An exposed β-strand edge poses a chemical problem: its backbone groups need hydrogen-bond partners, while the oily side chains nearby need cover from water. A binder must supply both without stranding a charge. The site considered here, a mix of strands, short helices and loops, belongs to the bacterial beta sliding clamp, the ring that holds DNA polymerase on DNA.

Target sequence: MKIQGDYFEMVFPRPDYEFPDYRRILPTSFKTILEVNREELLETVNRSLGADKVRLTREDGVLSITGKIGEGNFTHKVNVAGEGEMKATYNPKFLRDALIAMDSELVTIGFVETNSPLQMTPEDGEGEKYLVMPIRDI

Starting binder, 79 residues: MKTIYIFDEDYADMSEEEKEEVIKEAAEIAARLFIQDPDLTGVKVFFYDSDGNVYEFSLKLEDKSDDTIKIKAQFERLN

Computed backbone of the complex, before any changes:
């Protein structure tokens, strides 16, 4: 029997044990914390939308977005502030839609490791968080 | 009102049974997040398919007691 209408109610027993999955989705700490201009990152992601996936790499104050469109390879770069290295692969549409949903000038990027969710937090927001799941095939 | 937005990779090529399982798993994860973060009142999960359709699964905390967590859920196609 499928649920009818626009909503349904779910009731769960209150869990009282640890789940590894919740720590994977919402990390308690980040290896890498970067700050970037939202519009600059969004413009760069928009130029990358022809690729099925993009690789984000951070070194020496620069975030590089690399990918492939047809037979052509591209690299686009955005200046970032903060500390830590970054190396992971994402669907550029996910990055775009997360950035579009924000209104801030600056975005804080939290990164743990290649196969963990990327966390983006708008500056001066209401504490909302945007998690972009990575593509595991690195 | 604090909300977590999740952009997940792949709803494509799932059966209706598999889609139902993913939705249940998202709701269970949201329940745990509501316990972990007392300021959290909403979770939204976005699913994409191979045709470019985007689906939003919205989960709002309705009630949190010592024994249970009630969640109001809504699933809809955005485009």

All structures and binding outcomes here are computed, and none has been checked by experiment.

At the start, the binder's first strand pairs with target Lys129, Leu131 and Met133, its fourth strand pairs with target Phe8, Met10 and Phe12, and its helix rests against target residues including Phe12, Phe19 and Leu26. Each variant is built on and compared with the reference, the best design so far. Residues belong to the binder unless marked as the target's.

Problem: Met1 and Glu9, both in loops, graze target Glu126 and Phe94 respectively, while Ile6 in the first strand packs against target Leu131 and Met133. What does Met1Phe + Ile6Leu + Glu9Leu do?

Solution: Computed binding goes down sharply, and the starting design remains the reference. No reliable pose emerges, so contacts cannot explain the loss. Leucine may suit the strand less well than β-branched isoleucine.

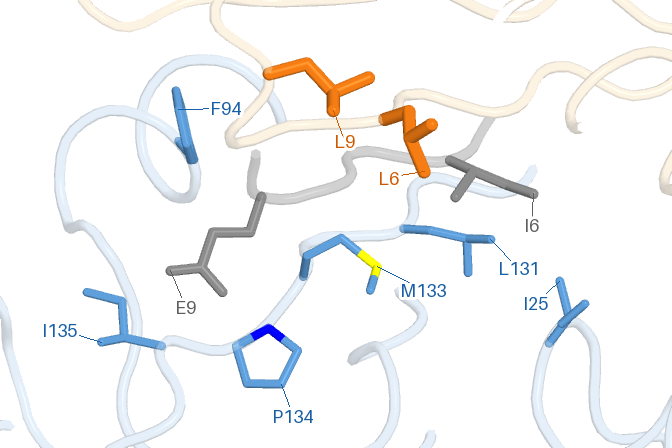
Ile6Leu and Glu9Leu near target Phe94, Leu131 and Met133, with old side chains gray, new ones orange and target residues blue. These views use one predicted model apiece and draw its polar contacts as dashes; the description keeps to bonds found in a majority of the models.

Problem: Tyr5 lies against target Glu128 and Tyr130, and Lys72 in the fourth strand against target Tyr7. How does Tyr5Leu + Lys72Phe fare?

Solution: Predicted affinity is lower, and the edits are dropped. The binder's placement is uncertain, so the cause is open.

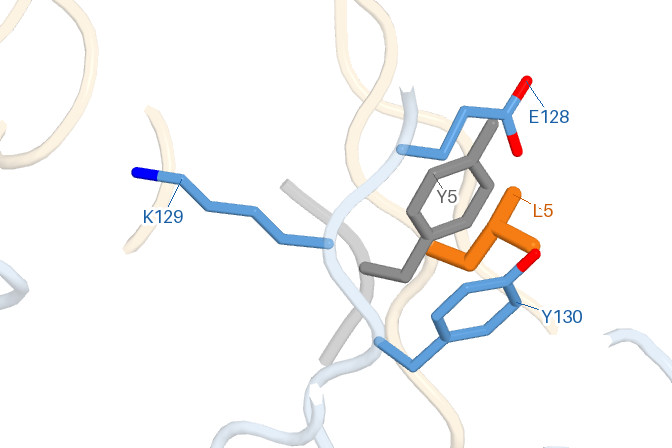
Tyr5Leu beside target Glu128, Lys129 and Tyr130.

Problem: Phe7 sits among target Phe94, Asp97, Ala98, Tyr130 and Val132, and Arg32 on the helix touches target Phe19. What follows from Phe7Tyr + Arg32Gln?

Solution: Computed binding goes up, making this the reference. Tyr7 keeps those neighbours except target Tyr130, while Gln32 holds target Phe19 and adds a hydrogen bond to target Arg23. Removing a positive charge near that arginine plausibly helps, though neither edit is tested alone.

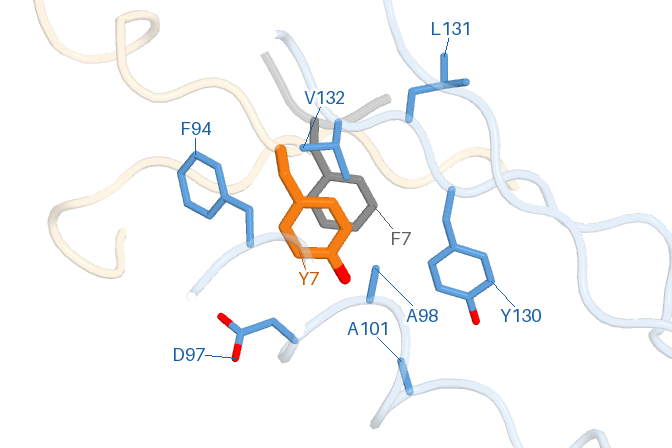
Phe7Tyr among target Phe94, Asp97, Ala98 and Val132.

Problem: Tyr5 touches target Glu128 and Tyr130, helix residue Glu20 touches target Met1, and Ile71 in the fourth strand packs against target Phe12. What about Tyr5His + Glu20Phe + Ile71Leu?

Solution: Predicted affinity is higher, and all three edits are carried forward. His5 retains target Tyr130, Leu71 retains target Phe12, and Phe20 finds no lasting partner. Thr3 gains a backbone hydrogen bond to target Gly127, so longer strand pairing may account for the gain.

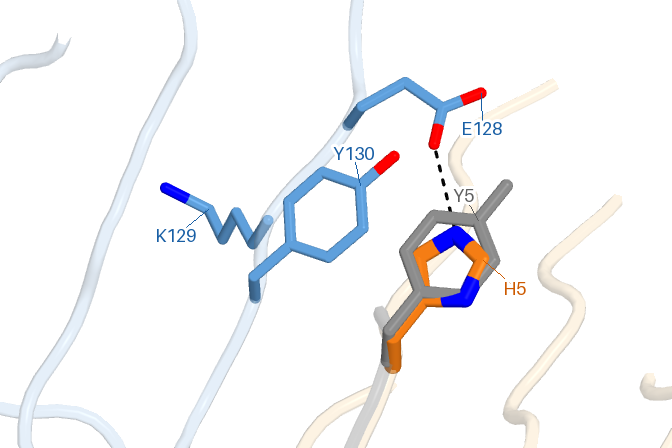
Tyr5His beside target Glu128, Lys129 and Tyr130.

Problem: Asp8 touches target Met133, Glu25 on the helix forms a salt bridge with target Arg24, and Glu76 brushes target Ile3 and Gln4. Which way does Asp8Tyr + Glu25Tyr + Glu76His go?

Solution: Computed binding goes down, so the reference stands. Tyr8 still touches target Met133, and His76 stays peripheral. Tyr25 packs against target Arg24 and Ile25 and hydrogen-bonds to the arginine's backbone, which may not repay the lost salt bridge.

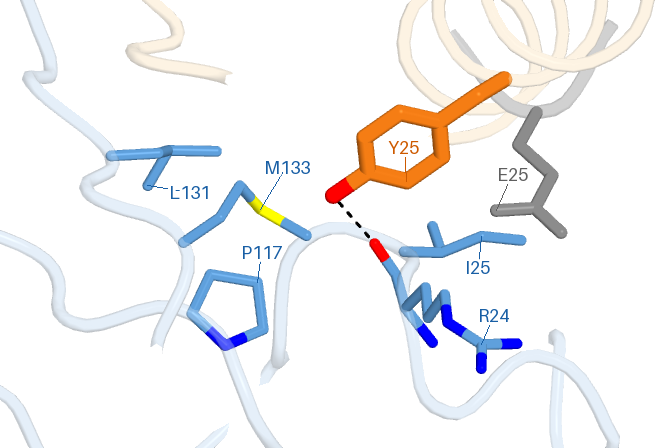
Glu25Tyr next to target Arg24 and Ile25.

Problem: In the fourth strand, Thr68 touches target Val11, while Gln74 lies against target Gly5 and Tyr7 and hydrogen-bonds to the glycine's backbone. What is the effect of Thr68His + Gln74Arg?

Solution: Predicted affinity is about level, and the reference is kept. Both new residues keep the same neighbours, although Arg74 lacks the hydrogen bond. These positions seem tolerant of other polar side chains.

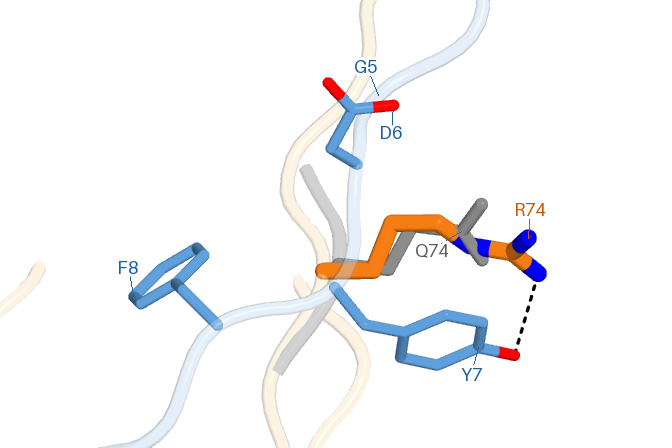
Gln74Arg alongside target Gly5, Asp6 and Tyr7.

Problem: Tyr7 contacts target Phe94, Asp97, Ala98 and Val132, whereas Phe57 in the third strand only skims target Phe8 and Met10. What happens with Tyr7Leu + Phe57Trp?

Solution: Predicted affinity is much lower, and neither edit survives. Trp57 packs against target Phe8, but Leu7 keeps only target Phe94 of its four packing partners. Leucine probably cannot span the space that a ring fills.

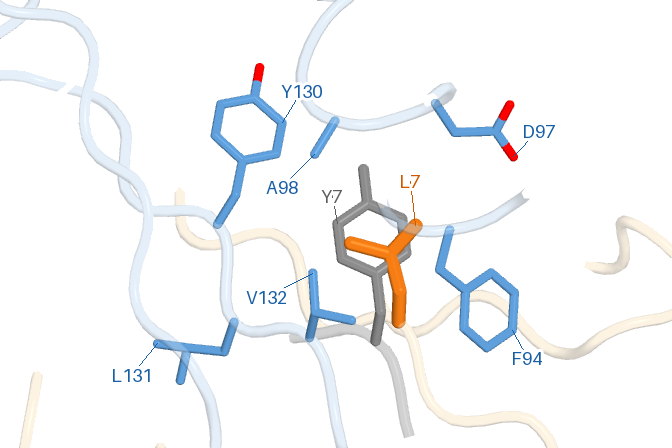
Tyr7Leu near target Phe94, Asp97, Ala98 and Val132.

Problem: Ile4 in the first strand packs against target Leu131, and Phe57 lightly touches target Phe8 and Met10. How does Ile4Thr + Phe57Leu compare?

Solution: Computed binding goes down steeply, leaving the reference in place. Thr4 touches target Lys129 and Leu131, Leu57 stays marginal, and Thr3 loses its bond to target Gly127. A hydroxyl may be poor cover for the target's leucine, or Phe57 may support the binder's fold.

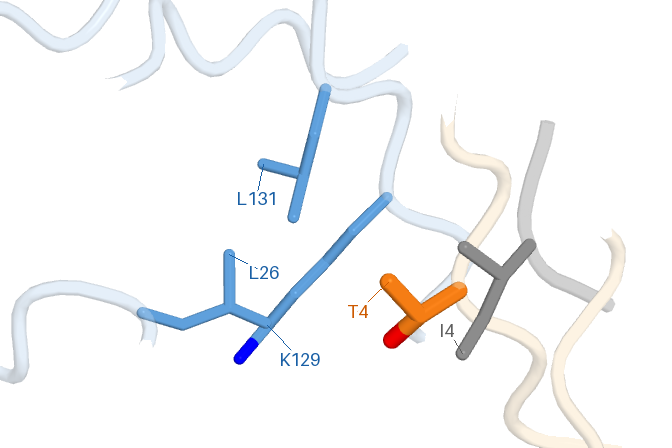
Ile4Thr with target Leu26, Lys129 and Leu131.

Problem: Tyr7 nestles by target Phe94 and Val132, and loop residue Asp67 makes a backbone hydrogen bond with target Arg14. What comes of Tyr7Phe + Asp67Trp?

Solution: The pair is discarded because predicted affinity is far lower. Both positions keep their contacts, which therefore explain little, although helix contacts with target Phe19, Arg24 and Leu26 disappear. The missing hydroxyl or the loss of an acid near target Arg14 could be responsible.

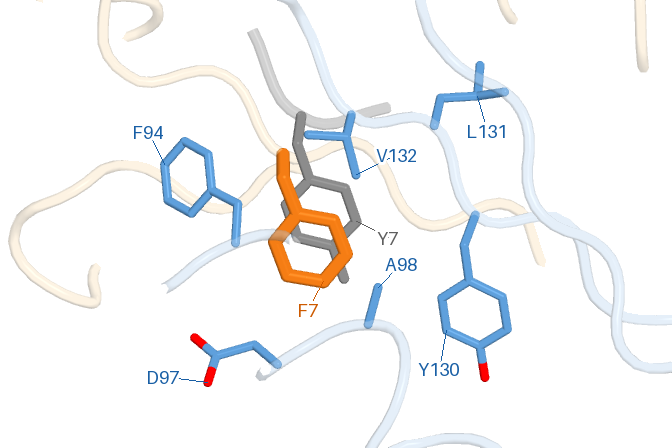
Tyr7Phe among target Phe94, Asp97, Ala98 and Val132.

Problem: His5 rests on target Tyr130, and Tyr48 in the second strand grazes target Phe94. Where does His5Val + Tyr48Ile land?

Solution: Computed binding goes down a long way, and the reference holds. Val5 and Ile48 reproduce the old contacts, but hydrogen bonds from Thr3 to target Gly127 and from Gln74 to target Gly5 vanish. Losing two rings may subtly shift the sheet.

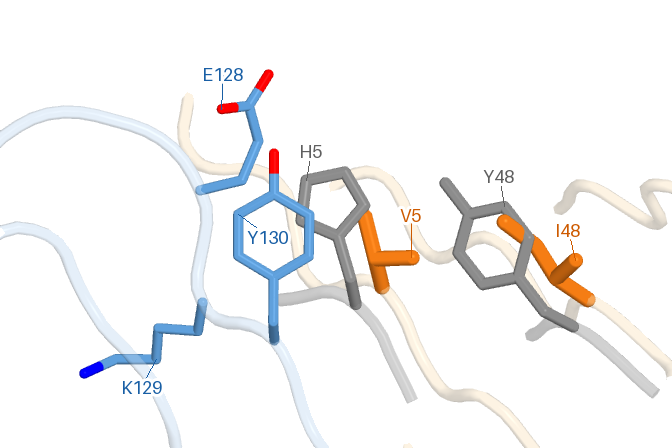
His5Val and Tyr48Ile, with target Glu128, Lys129 and Tyr130.

Problem: Ile6 packs against target Leu131 and Met133, and Ile69 in the fourth strand against target Arg14. What does Ile6Val + Ile69Val change?

Solution: Computed binding hardly moves, so the reference stays. Both valines keep the contacts. Valine is also hydrophobic and β-branched, which apparently suffices here.

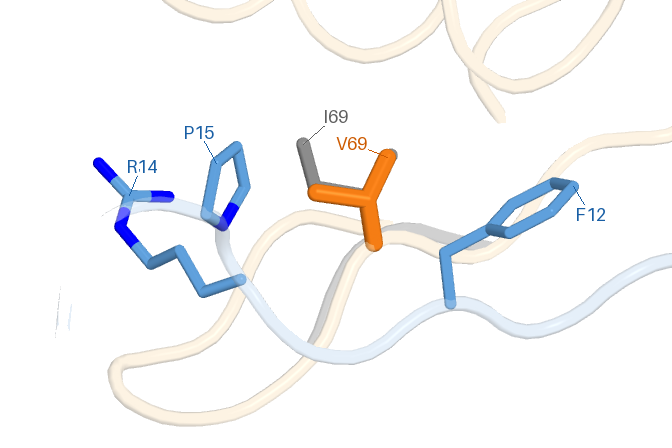
Ile69Val near target Phe12, Arg14 and Pro15.

Problem: Asp8 touches target Met133, Ala73 packs against target Phe8 and Met10, and Arg77 brushes target Ile3. How does Asp8Gly + Ala73Val + Arg77Phe perform?

Solution: Predicted affinity is lower, and the variant is set aside. Val73 keeps its partners and Phe77 reaches target Gln4, but Gly8 makes only faint contact and Tyr7 loses target Val132. Flexible glycine may loosen the end of the first strand.

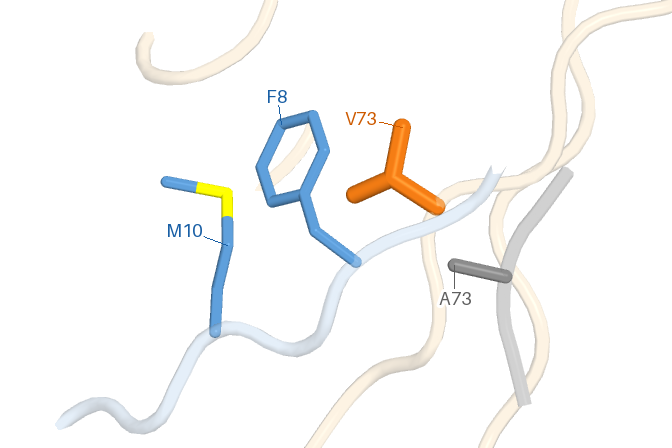
Ala73Val facing target Phe8 and Met10.

Problem: Ile6 covers target Leu131 and Met133, and Glu25 pairs with the charge of target Arg24. What results from Ile6Ser + Glu25Lys?

Solution: Computed binding goes down heavily, and both edits are dropped. Ser6 scarcely reaches either hydrophobic partner, and Lys25 touches target Ile25 with no salt bridge. Lost nonpolar cover and the charge reversal could each contribute.

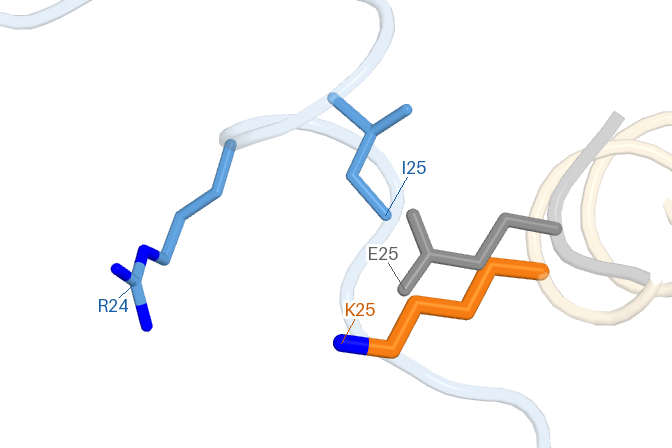
Glu25Lys by target Arg24 and Ile25.

Problem: In the first strand, His5 touches target Tyr130 and Asp8 touches target Met133. What is expected of His5Gln + Asp8His?

Solution: Predicted affinity is much lower, so the reference is unchanged. With no dependable pose, there are no contacts to interpret. The result fits a preference for a ring at position 5 or aspartate at position 8, without separating the two.

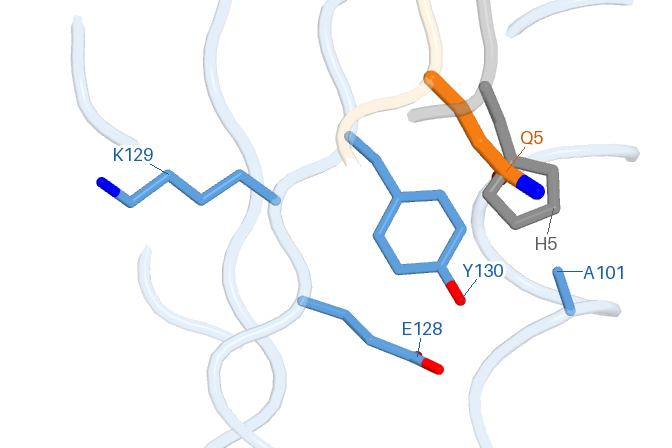
His5Gln near target Glu128, Lys129 and Tyr130.

Problem: Lys64 in the third strand lies against target Arg14, while Leu71 packs against target Phe12 and pairs its backbone with target Met10. What does Lys64Leu + Leu71Arg bring?

Solution: Computed binding goes down drastically, and the variant is rejected. The binder docks differently, with Arg71 lacking a steady partner and Leu64 just grazing target Phe19 and Pro20. A charge is probably hard to bury against target Phe12.

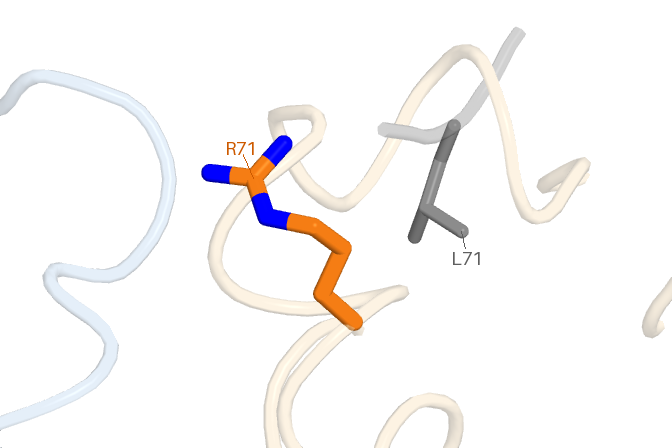
Leu71Arg, with the reference binder overlaid on the variant's pose and no target residue near enough to draw.

Problem: Tyr48 skims target Phe94, Lys70 touches target Val11 and forms a salt bridge with target Glu9, and Leu71 meets target Phe12. How about Tyr48Leu + Lys70Arg + Leu71Tyr?

Solution: Predicted affinity is far lower, and the reference remains. Leu48 stays marginal, Arg70 loses the salt bridge, and Tyr71 touches both target Met10 and Phe12. Contacts also disappear at Thr3, Ile6 and Glu25, suggesting that the bulkier ring may displace the binder.

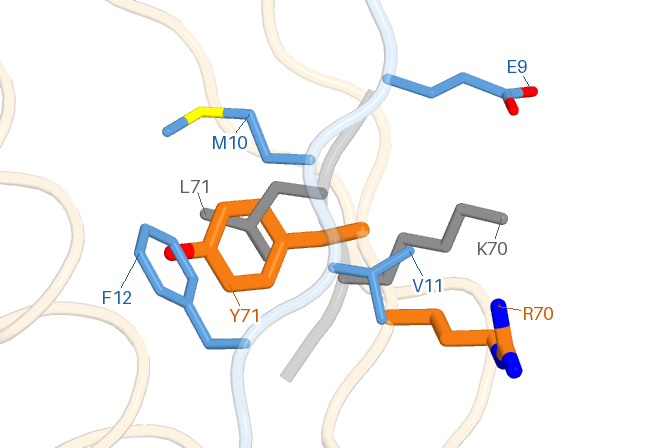
Leu71Tyr and Lys70Arg along target Glu9, Met10, Val11 and Phe12.

Problem: Lys19 and Gln36, both on the helix, have no stable target contact in the reference. What does Lys19Leu + Gln36Glu do?

Solution: Computed binding goes up, and this variant becomes the reference. Leu19 packs against target Ile3, while Glu36 packs against and hydrogen-bonds to target Tyr22 and forms a salt bridge with target Arg23. Both edits plausibly suit their new neighbours, outweighing lost packing at Ile6, Glu25 and Ile29.

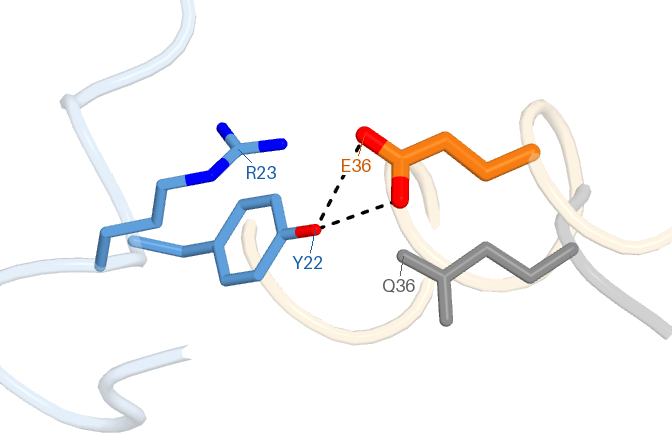
Gln36Glu with target Tyr22 and Arg23.

Problem: Tyr7 contacts target Phe94, Asp97, Ala98 and Val132. Gln32 touches target Phe19 and Tyr22 and hydrogen-bonds to the backbone of target Pro20, and Glu62 in the third strand lies near like-charged target Glu9. What follows from Tyr7Ile + Gln32Met + Glu62Lys?

Solution: Predicted affinity is much lower, and nothing is carried forward. No trustworthy pose is found. Losing the ring and the hydrogen-bonding amide may outweigh any relief of charge repulsion.

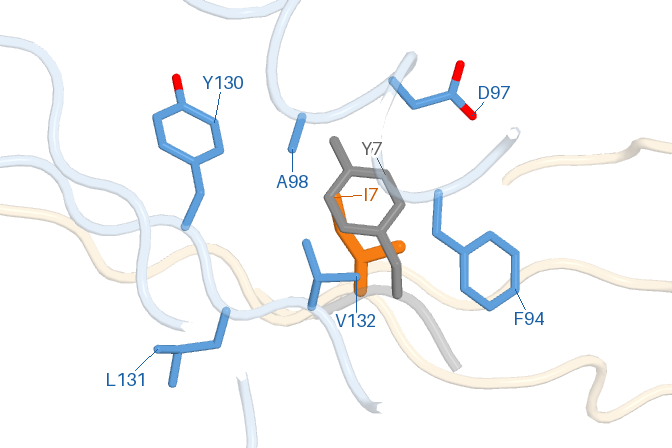
Tyr7Ile near target Phe94, Asp97, Ala98 and Val132.

Problem: Ile23 on the helix brushes target Phe8, and loop residue Ser65 has a backbone hydrogen bond to target Arg14. How does Ile23Val + Ser65Thr fare?

Solution: Computed binding is essentially unchanged, and the reference is retained. Thr65 preserves the bond, Val23 falls out of contact, and Leu19 loses target Ile3. These light contacts appear to matter little.

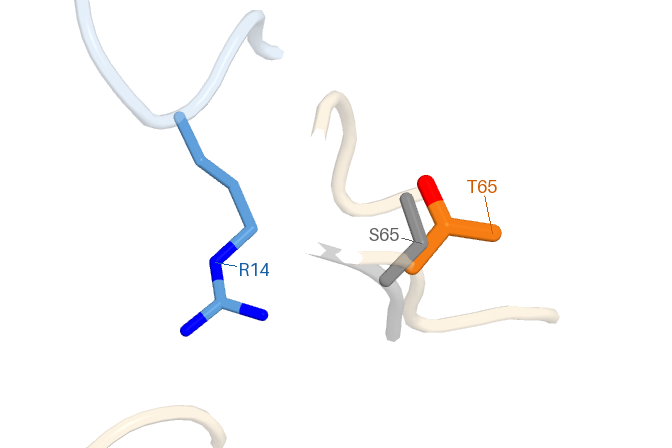
Ser65Thr beside target Arg14.

The best design overall carries Tyr5His + Phe7Tyr + Lys19Leu + Glu20Phe + Arg32Gln + Gln36Glu + Ile71Leu. Its predicted affinity is far higher than the starting design's, and its interface is modelled with confidence.

Final sequence: MKTIHIYDEDYADMSEEELFEVIKEAAEIAAQLFIEDPDLTGVKVFFYDSDGNVYEFSLKLEDKSDDTIKLKAQFERLN

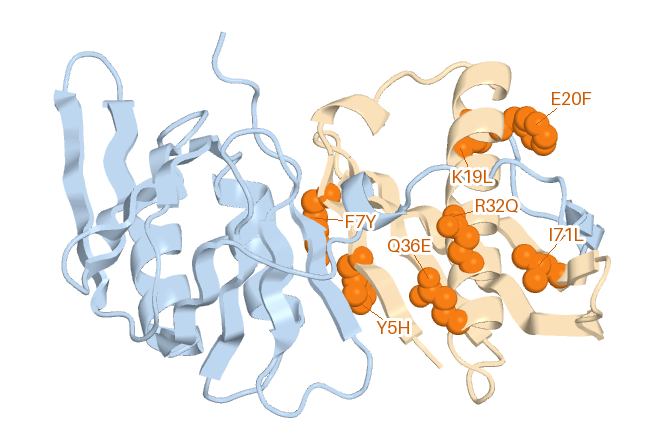
The whole final complex, with the target pale blue, the binder pale orange and side chains that differ from the start as orange spheres.

Because every variant combines edits, preferences at single positions remain inferences. The predictions favor backbone pairing along two edges: binder positions 3, 5 and 7 with target Gly127 through Met133, and positions 67 to 75 with target Arg14 through Gly5. On the first strand they favor hydrophobic, β-branched residues at 4 and 6 near target Leu131, histidine at 5 beside target Tyr130, an aromatic ring at 7 by target Phe94 and Val132, and aspartate at 8. On the fourth strand they favor leucine or isoleucine at 71, with Lys70 opposite target Glu9. On the helix they favor Gln32 and Glu36, whose hydrogen bonding and negative charge suit target Pro20, Tyr22 and Arg23.

The predictions disfavor variants that put an aliphatic residue at 5 or 7, a small polar one at 4 or 6, or arginine or tyrosine at 71. The same goes for those that replace Asp8, Glu25 or Asp67, or the rings of Tyr48 and Phe57, even though those rings make little contact with the target.